# An antibody Fv against ribosomal protein bS20

The surface of small ribosomal subunit protein bS20 covered by this antibody Fv had two parts: the end of a helix with the highly charged loop that follows it, and the C-terminal helix out to the last residue.

Target sequence: MANHKSALKRIRSNETKRLRNRYQHKTTRNAIKKLRDADKKEAEGMLPSVISMVDKLAKKNIIHDNKAANLKSQLTKHVAAL

Starting Fv: VH: QVQLQESGPGLVKPSETLSLTCTVSGFSVSDYNLHWVRQAPGKGLEWLGVIRSDGRTYYNTPFTSRLTISVDTSKNQFSLKLSSVTAADTAVYYCARSKSTYITHWGQGTLVTVSS VL: EIVLTQSPDFQSVTPKEKVTITCRASQSVSRNLHWYQQKPDQSPKLLIKHVDDLESGIPSRFSGSGSGTDFTLTINSLEAEDAATYYCQQHDLKRWTFGQGTKLEIK

Folding the sequences together gives this model.
């Protein structure tokens, strides 16, 4: 009885975590799109928060650390060149 | 209404300086990155350079020694000077405004012919 | 320096056909690849920004795809007014570059 209820809780917790991770990944991708389409002043203001969103994806293992580092480098260079 | 309009002489003699002005309306030249792009007859688009809203200029490599782009905020204009022209500089010249990494607004273009 | 190479240089097409134009970059341009249309005797016009983002007012028969170095502009059902020259464009830190152009003509 206790093992069955504990297993059901774990299944529900894992599904909620999966949905939240998907939402965070999509939200981060949308923020990156907005950053890429912004002019210099706006993009400079957005960059710290977008960098933080990318770091959170890596911390939660939604994306690999190397992908996060590459993406942050690309976005920083992009904003500097605006 | 955003508009850009090129003006200047349509005929320039070889070895002289080609000088064009872009008059803009609906925005300030100091707030945007502004470009010159040219197109030789029957050929493709060739980016010449940009003057950025911070005043920095970047020129396409073949033109770094001959090209000057400048802005006049009091007249709301920006300009192109291309020195030591040859027949290869005959083209339609466009001024343009960009957003992010793409061009959103183009002037109508002006033909400049380099001929004796 | 980043070079953009379009293919084909020229294509004669029939109305209602699907048309595909490619643009290859000599180095990765990430998503900073944009498409312009230039009709005869007109200034260029932005069609697609950031690979696949259709500019406002552009018909939905136009679409873009690709990533990194290989990009495609597609016209799903060609119309007569689509006869034009098409250019891809990229931006790196200092330089803006256009492809050499692809001219479409109606058969």
């Amino acid at each position: 009885m206790a093992n069955h209820k504990s297993a059901l809780k774990r299944i529900r917790s894992n599904e909620t975590k999966r949905l939240r991770n998907r939402y965070q990944h999509k939200t981060t991708r949308n923020a990156i799109k907005k950053l890429r389409d912004a002019d210099k002043k706006e993009a400079e203001g957005m960059l710290p928060s977008v960098i933080s969103m990318v770091d959170k994806l890596a911390k939660k293992n939604i994306i690999h650390d190397n992908k996060a580092a590459n993406l942050k480098s690309q976005l920083t260079k992009h904003v500097a060149a605006l | 209404q955003v508009q850009l309009q090129e003006s200047g002489p349509g005929l320039v003699k070889p070895s002289e300086t080609l000088s064009l002005t872009c008059t803009v309306s609906g925005f300030s030249v100091s707030d945007y990155n502004l470009h010159w792009v040219r197109q030789a007859p029957g050929k493709g688009l060739e980016w010449l350079g940009v003057i950025r809203s911070d005043g920095r200029t970047y020129y396409n490599t073949p033109f770094t020694s001959r090209l000057t782009i400048s802005v006049d905020t009091s007249k709301n204009q920006f300009s192109l000077k291309l020195s030591s022209v040859t027949a290869a500089d005959t083209a339609v010249y466009y001024c343009a405004r960009s957003k992010s990494t793409y061009i959103t607004h183009w002037g109508q273009g002006t033909l400049v012919t380099v001929s004796s | 320096e980043i070079v953009l190479t379009q293919s084909p240089d020229f294509q004669s097409v029939t109305p209602k056909e699907k048309v595909t134009i490619t643009c290859r970059a000599s180095q990765s341009v990430s998503r900073n690849l944009h498409w312009y249309q230039q009709k005869p005797d007109q200034s260029p016009k932005l069609l697609i920004k950031h690979v696949d983002d259709l500019e406002s007012g552009i018909p939905s028969r136009f679409s873009g795809s690709g990533s990194g170095t290989d990009f495609t502009l597609t016209i799903n059902s060609l119309e007569a007014e689509d006869a034009a020259t098409y250019y891809c464009q990229q931006h790196d830190l200092k330089r803006w570059t256009f492809g050499q152009g692809t001219k479409l003509e109606i058969k």

All structures and binding effects here were computed, and experiments would be needed to confirm them. Binder residues carry HC or LC for heavy or light chain, and unprefixed residues belong to the target. Numbering is sequential along each chain. The parent is the best design at the time of each trial.

## The Asp37 region and its neighbours

The first trial combined HC Y102R with LC N32D. HC Tyr102, in CDR-H3, lay against Asp37 and hydrogen-bonded to it, while LC Asn32, in CDR-L1, grazed His78. Introduced into the parent, the pair produced no net change in predicted binding. The arginine formed a salt bridge with Asp37 and the new aspartate hydrogen-bonded to His78, perhaps only making up for the lost aromatic packing.

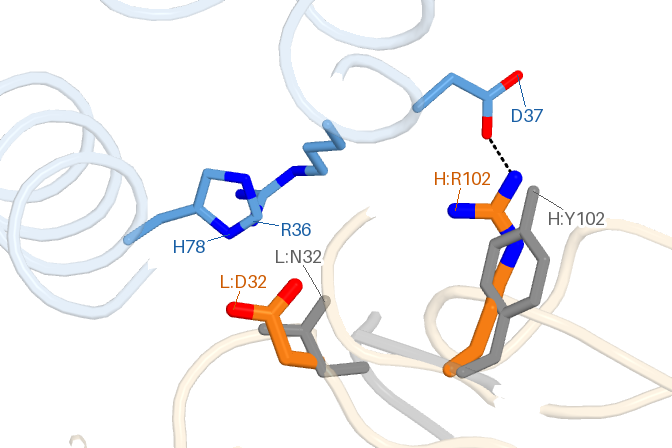
HC Y102R/LC N32D near Arg36, Asp37 and His78, with old side chains gray, new ones orange and target residues blue. Only one of the repeated predictions is pictured each time, with dashes for its possible hydrogen bonds; the text goes by what most predictions agree on, which may be fewer bonds.

HC R52A/S100F changed two backbone readers. HC Arg52, in CDR-H2, hydrogen-bonded to the main chain of Ala81 and Leu82. HC Ser100 bonded to the Arg36 backbone, rested on Asp37 and reached Asp39 with a backbone hydrogen bond. The predicted outcome was a large loss, with no reliable placement of the Fv. Phenylalanine may have crowded the serine's niche, though neither mutation was tested alone.

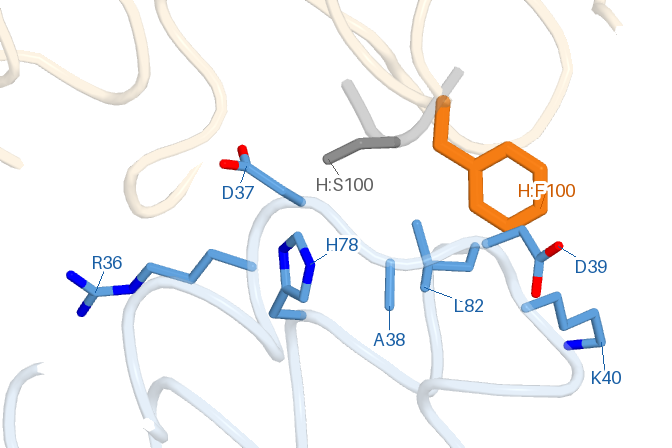
HC S100F amid target residues Arg36 to Lys40, His78 and Leu82.

HC T101R replaced a CDR-H3 threonine that only brushed His78 and Leu82. Against the parent, the computed result was a severe loss. No trustworthy complex emerged, possibly because a long, charged side chain could not be accommodated there.

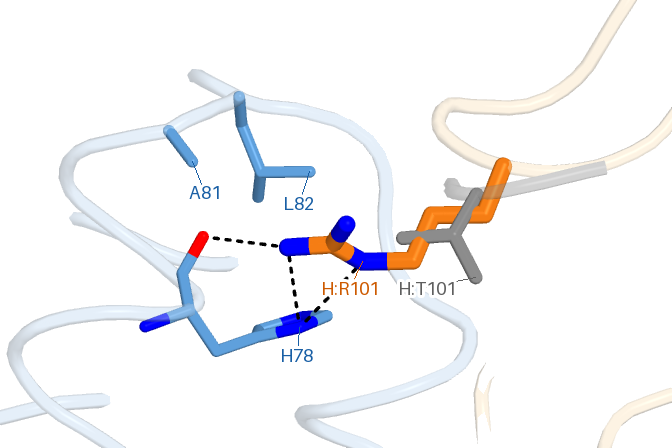
HC T101R beside His78, Ala81 and Leu82.

HC R52V/K99H removed the arginine, which sat near the like-charged Lys40, and a lysine salt-bridged to Asp37. The modelled effect on binding was neutral. Valine made no lasting contact, but histidine hydrogen-bonded to Asp39 and the Asp37 backbone. LC Lys94 took over the backbone bonds to Ala81 and Leu82 as LC Leu93 left Ala81, so compensation seemed likely.

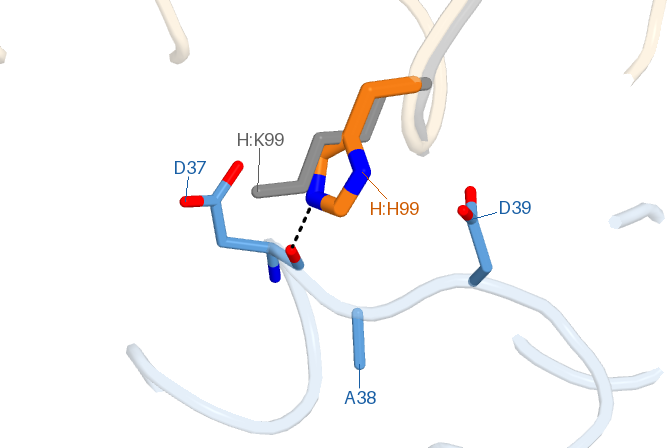
HC K99H beside Asp37, Ala38 and Asp39.

HC K99Y/LC L93D altered the same lysine and the CDR-L3 leucine resting on Ala81. The pair was predicted to render the Fv a far weaker binder, without a dependable binding mode. Losing the salt bridge or placing a charge against alanine could each have contributed.

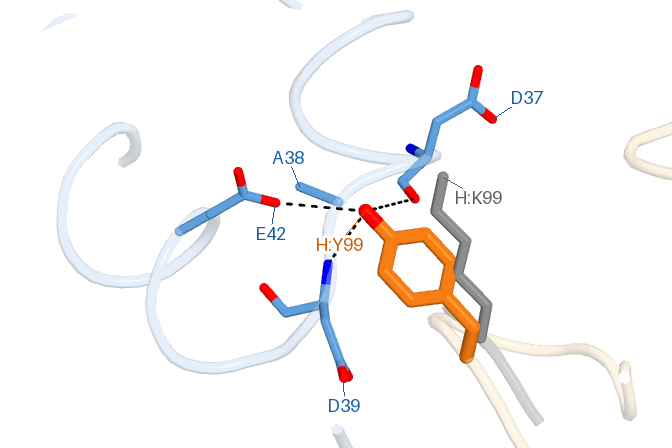
HC K99Y with Asp37, Ala38, Asp39 and Glu42.

## CDR-L1 and CDR-H3 around Arg36

In LC S30D/R31Y, the old serine skimmed Arg36 and Gln74, and the old arginine lay against Arg36 despite their shared charge. The computed verdict was an equivalent binder. Aspartate hydrogen-bonded to Gln74, and tyrosine kept the Arg36 packing without the repulsion. The contacts did not explain why this brought no gain.

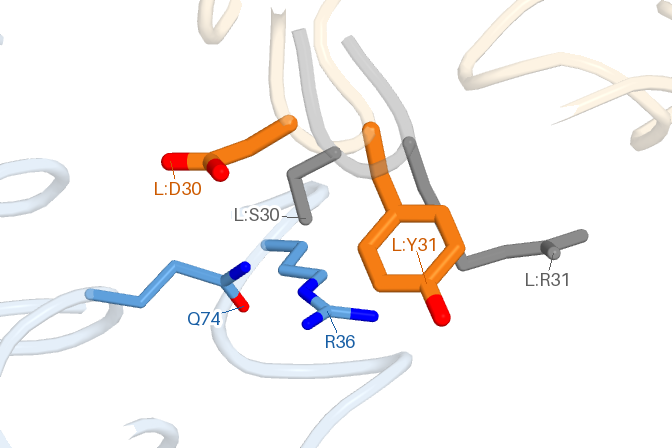
LC S30D/R31Y with Arg36 and Gln74.

HC K99Y/LC D92W again replaced the lysine at Asp37, now with a CDR-L3 aspartate that had no stable target contact. In the parent, these mutations produced a large drop in predicted binding and left the docking uncertain. Suspicion fell on the recurring HC K99Y, although tryptophan's bulk could also have mattered.

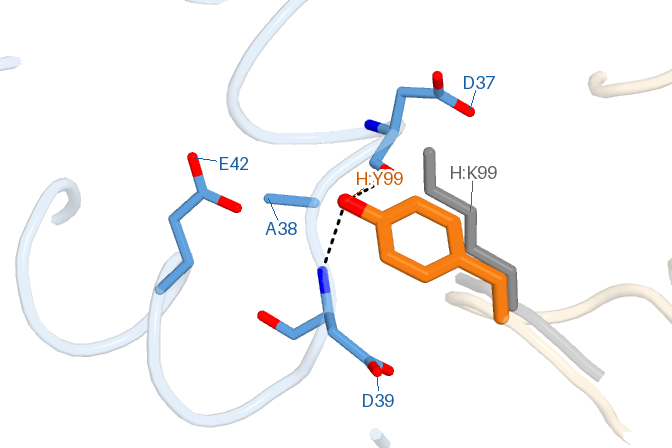
HC K99Y near Asp37, Asp39 and Glu42.

HC T101S took one methyl group from the threonine near His78 and Leu82. The outcome for modelled binding was a large loss, with no convincing complex. The threonine's light contacts did not account for this. Since both larger and smaller replacements fared badly, its branched shape may have supported the loop.

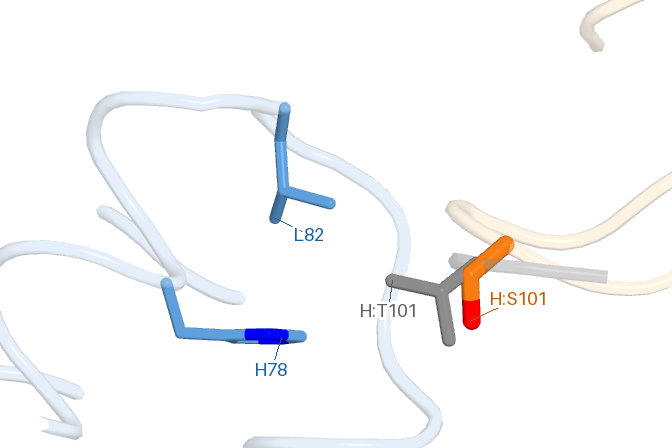
HC T101S beside His78 and Leu82.

LC R31S/L93Q exchanged the residues lying against Arg36 and Ala81. Compared with the parent, predicted binding was a wash. Both packing contacts survived and the serine added a hydrogen bond to Arg36, suggesting that both positions tolerated neutral polar groups.

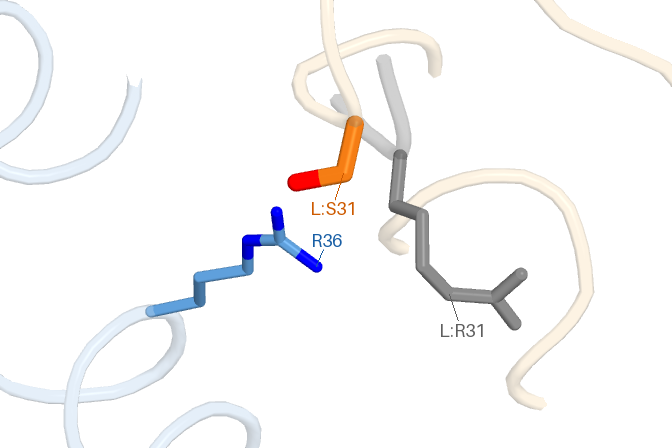
LC R31S beside Arg36.

HC R52K/S100Y kept a positive charge by the target's C-terminus and put a ring in place of the serine at Arg36 and Asp37. The prediction was strongly unfavorable, and the Fv found no settled position. HC Arg52 had been replaceable once before, making the tyrosine the likelier cause.

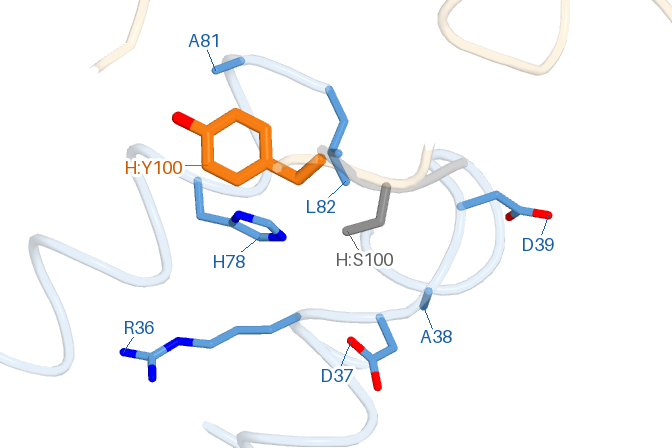
HC S100Y amid Arg36 to Asp39, His78, Ala81 and Leu82.

HC S100Y/LC N32R paired that serine mutation with replacement of the asparagine at the edge of His78. Together they were expected to make binding much weaker. No contacts could be assigned reliably, but crowding at HC position 100 again fitted, perhaps with repulsion between the new arginine and Arg36.

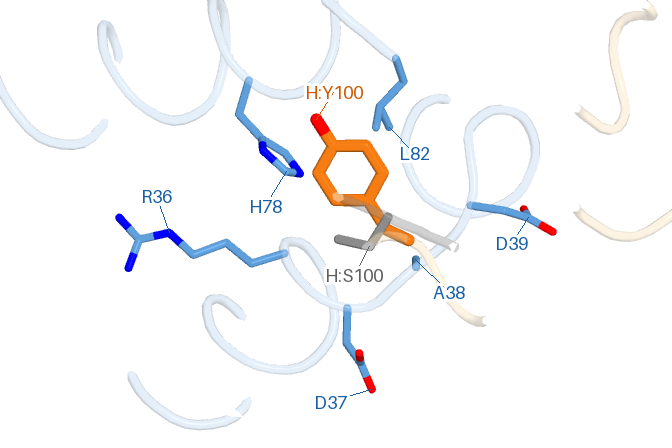
HC S100Y with Arg36 to Asp39, His78 and Leu82.

## CDR-L3 at the C-terminus, and the periphery

LC L93S/K94H, still made on the starting design, replaced the leucine on Ala81 and a lysine with no persistent target contact. The predicted verdict was an improved binder, which became the parent. Serine scarcely reached Ala81, but histidine settled against it and hydrogen-bonded to its backbone. Adding a directional bond to the packing plausibly helped, though the two mutations were not separated.

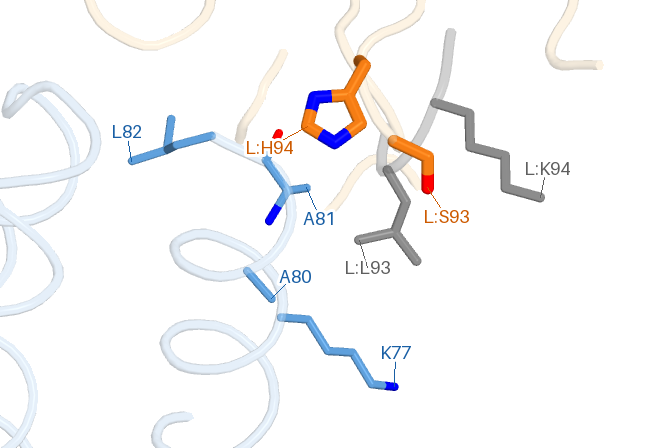
LC L93S/K94H with Lys77, Ala80, Ala81 and Leu82.

HC I103F/LC E55V changed residues in CDR-H3 and CDR-L2, neither in steady contact with the target. Added to the parent, they produced a gain in computed binding and were carried forward. Neither new side chain engaged the target, and HC Lys99 lost its packing against Asp37, so the contacts offered no explanation. An indirect effect on loop support was possible.

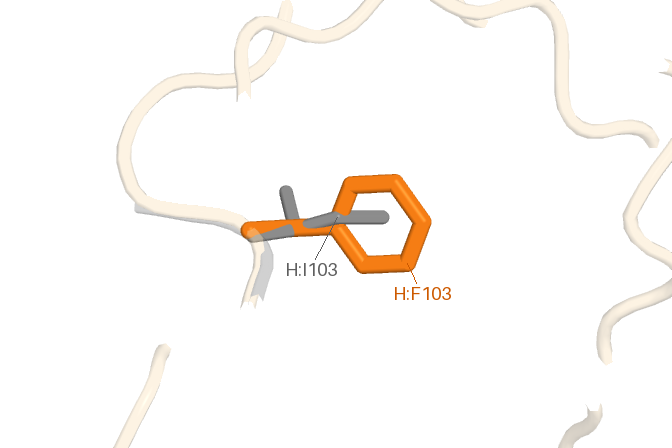
HC I103F, with no target residue close enough to be drawn.

## The light chain along Lys33, Arg36 and Asp37

HC S100H/LC K49D replaced the serine bonded to the Arg36 backbone and a framework lysine salt-bridged to Asp37. The outcome for predicted binding was a steep loss, with the complex poorly defined. Histidine probably crowded the site, and the new aspartate may have repelled Asp37.

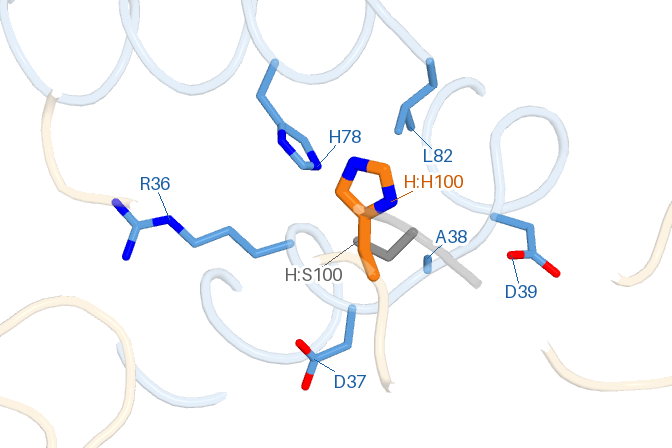
HC S100H amid Arg36 to Asp39, His78 and Leu82.

LC N32Y alone enlarged the asparagine that grazed His78. Relative to the parent, the computed result was a gain, and the mutation was kept. Tyrosine lay against both Arg36 and His78 and hydrogen-bonded to Arg36, so it probably helped by bridging the two parts of the site. Elsewhere, HC Lys99 and LC His50 gained packing against Asp37, while HC Arg52 came close to Lys40 and LC Asp53 lost a salt bridge to Lys33.

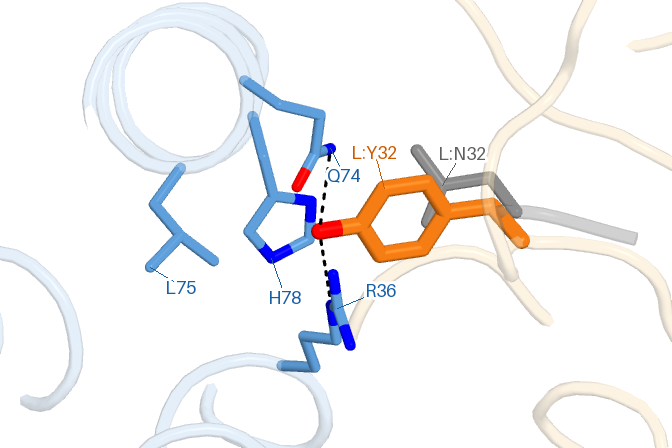
LC N32Y with Arg36, Gln74, Leu75 and His78.

LC H50Y/D53W altered CDR-L2, where the histidine lay on Arg36 and Asp37 and bonded to the Arg36 backbone, and the aspartate now hardly met Lys33. The modelled effect was unfavorable. Tyrosine preserved the histidine's contacts and tryptophan added packing against Lys33 and Asp37, leaving the loss without an obvious cause. Covering charged groups with a ring may have carried a desolvation cost.

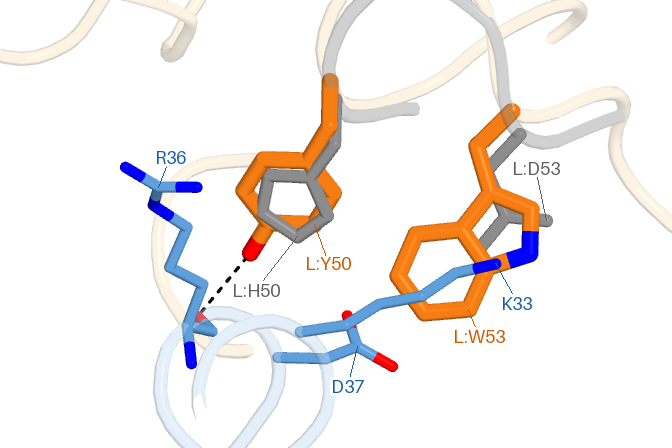
LC H50Y/D53W with Lys33, Arg36 and Asp37.

HC K99Y/LC D53Q replaced the lysine paired with Asp37 and the aspartate near Lys33. These were predicted to leave the Fv far less able to bind. Glutamine remained marginal to Lys33, while tyrosine lay on Ala38 and Asp39. The Fv shifted, losing HC Tyr102's packing against Asp37 and LC His50's bond to the Arg36 backbone. Since the histidine variant at HC position 99 had held level without the salt bridge, tyrosine's size or shape seemed a better explanation than charge alone.

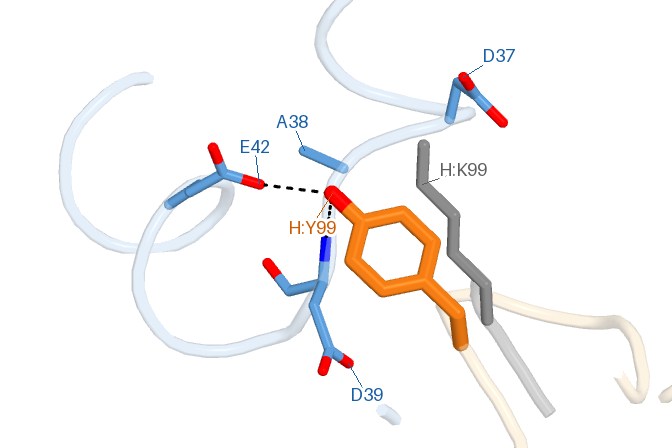
HC K99Y beside Asp37, Ala38, Asp39 and Glu42.

## The whole interface

The best design carried HC I103F and LC N32Y/E55V/L93S/K94H. It had a confidently modelled interface and was predicted to bind far better than the start.

Final Fv: VH: QVQLQESGPGLVKPSETLSLTCTVSGFSVSDYNLHWVRQAPGKGLEWLGVIRSDGRTYYNTPFTSRLTISVDTSKNQFSLKLSSVTAADTAVYYCARSKSTYFTHWGQGTLVTVSS VL: EIVLTQSPDFQSVTPKEKVTITCRASQSVSRYLHWYQQKPDQSPKLLIKHVDDLVSGIPSRFSGSGSGTDFTLTINSLEAEDAATYYCQQHDSHRWTFGQGTKLEIK

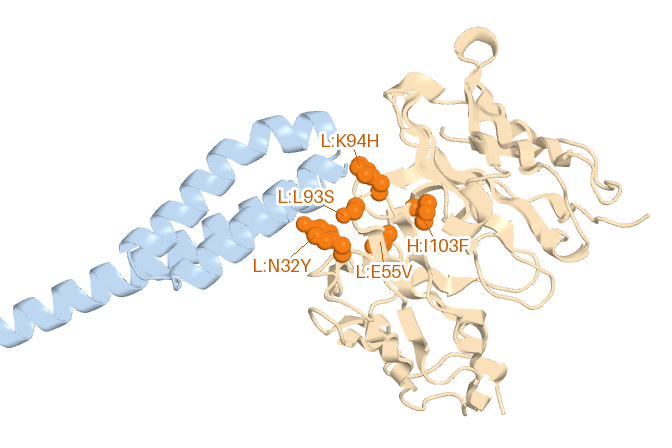
The final complex, with the target pale blue, the binder pale orange and side chains that differ from the start as orange spheres.

The predictions favored a binder that surrounded Asp37 with positive charges and hydrogen-bond donors, here HC Lys99, LC Lys49 and HC Tyr102, while HC Ser100 and LC His50 held the Arg36 backbone. They favored a small serine at HC 100, threonine at HC 101 and a tyrosine at LC 32 spanning Arg36 and His78. At Ala81 they preferred LC His94 together with LC Ser93. Away from the contacts, the hydrophobic HC Phe103 and LC Val55 helped as a pair.

The changes to avoid, on these predictions, were arginine or serine at HC 101 and, judging from paired mutations only, rings at HC 100, tyrosine at HC 99 and larger aromatics at LC 50 and 53. Relieving the like-charge contacts at Arg36 or Lys40 brought no computed gain in the variants tried.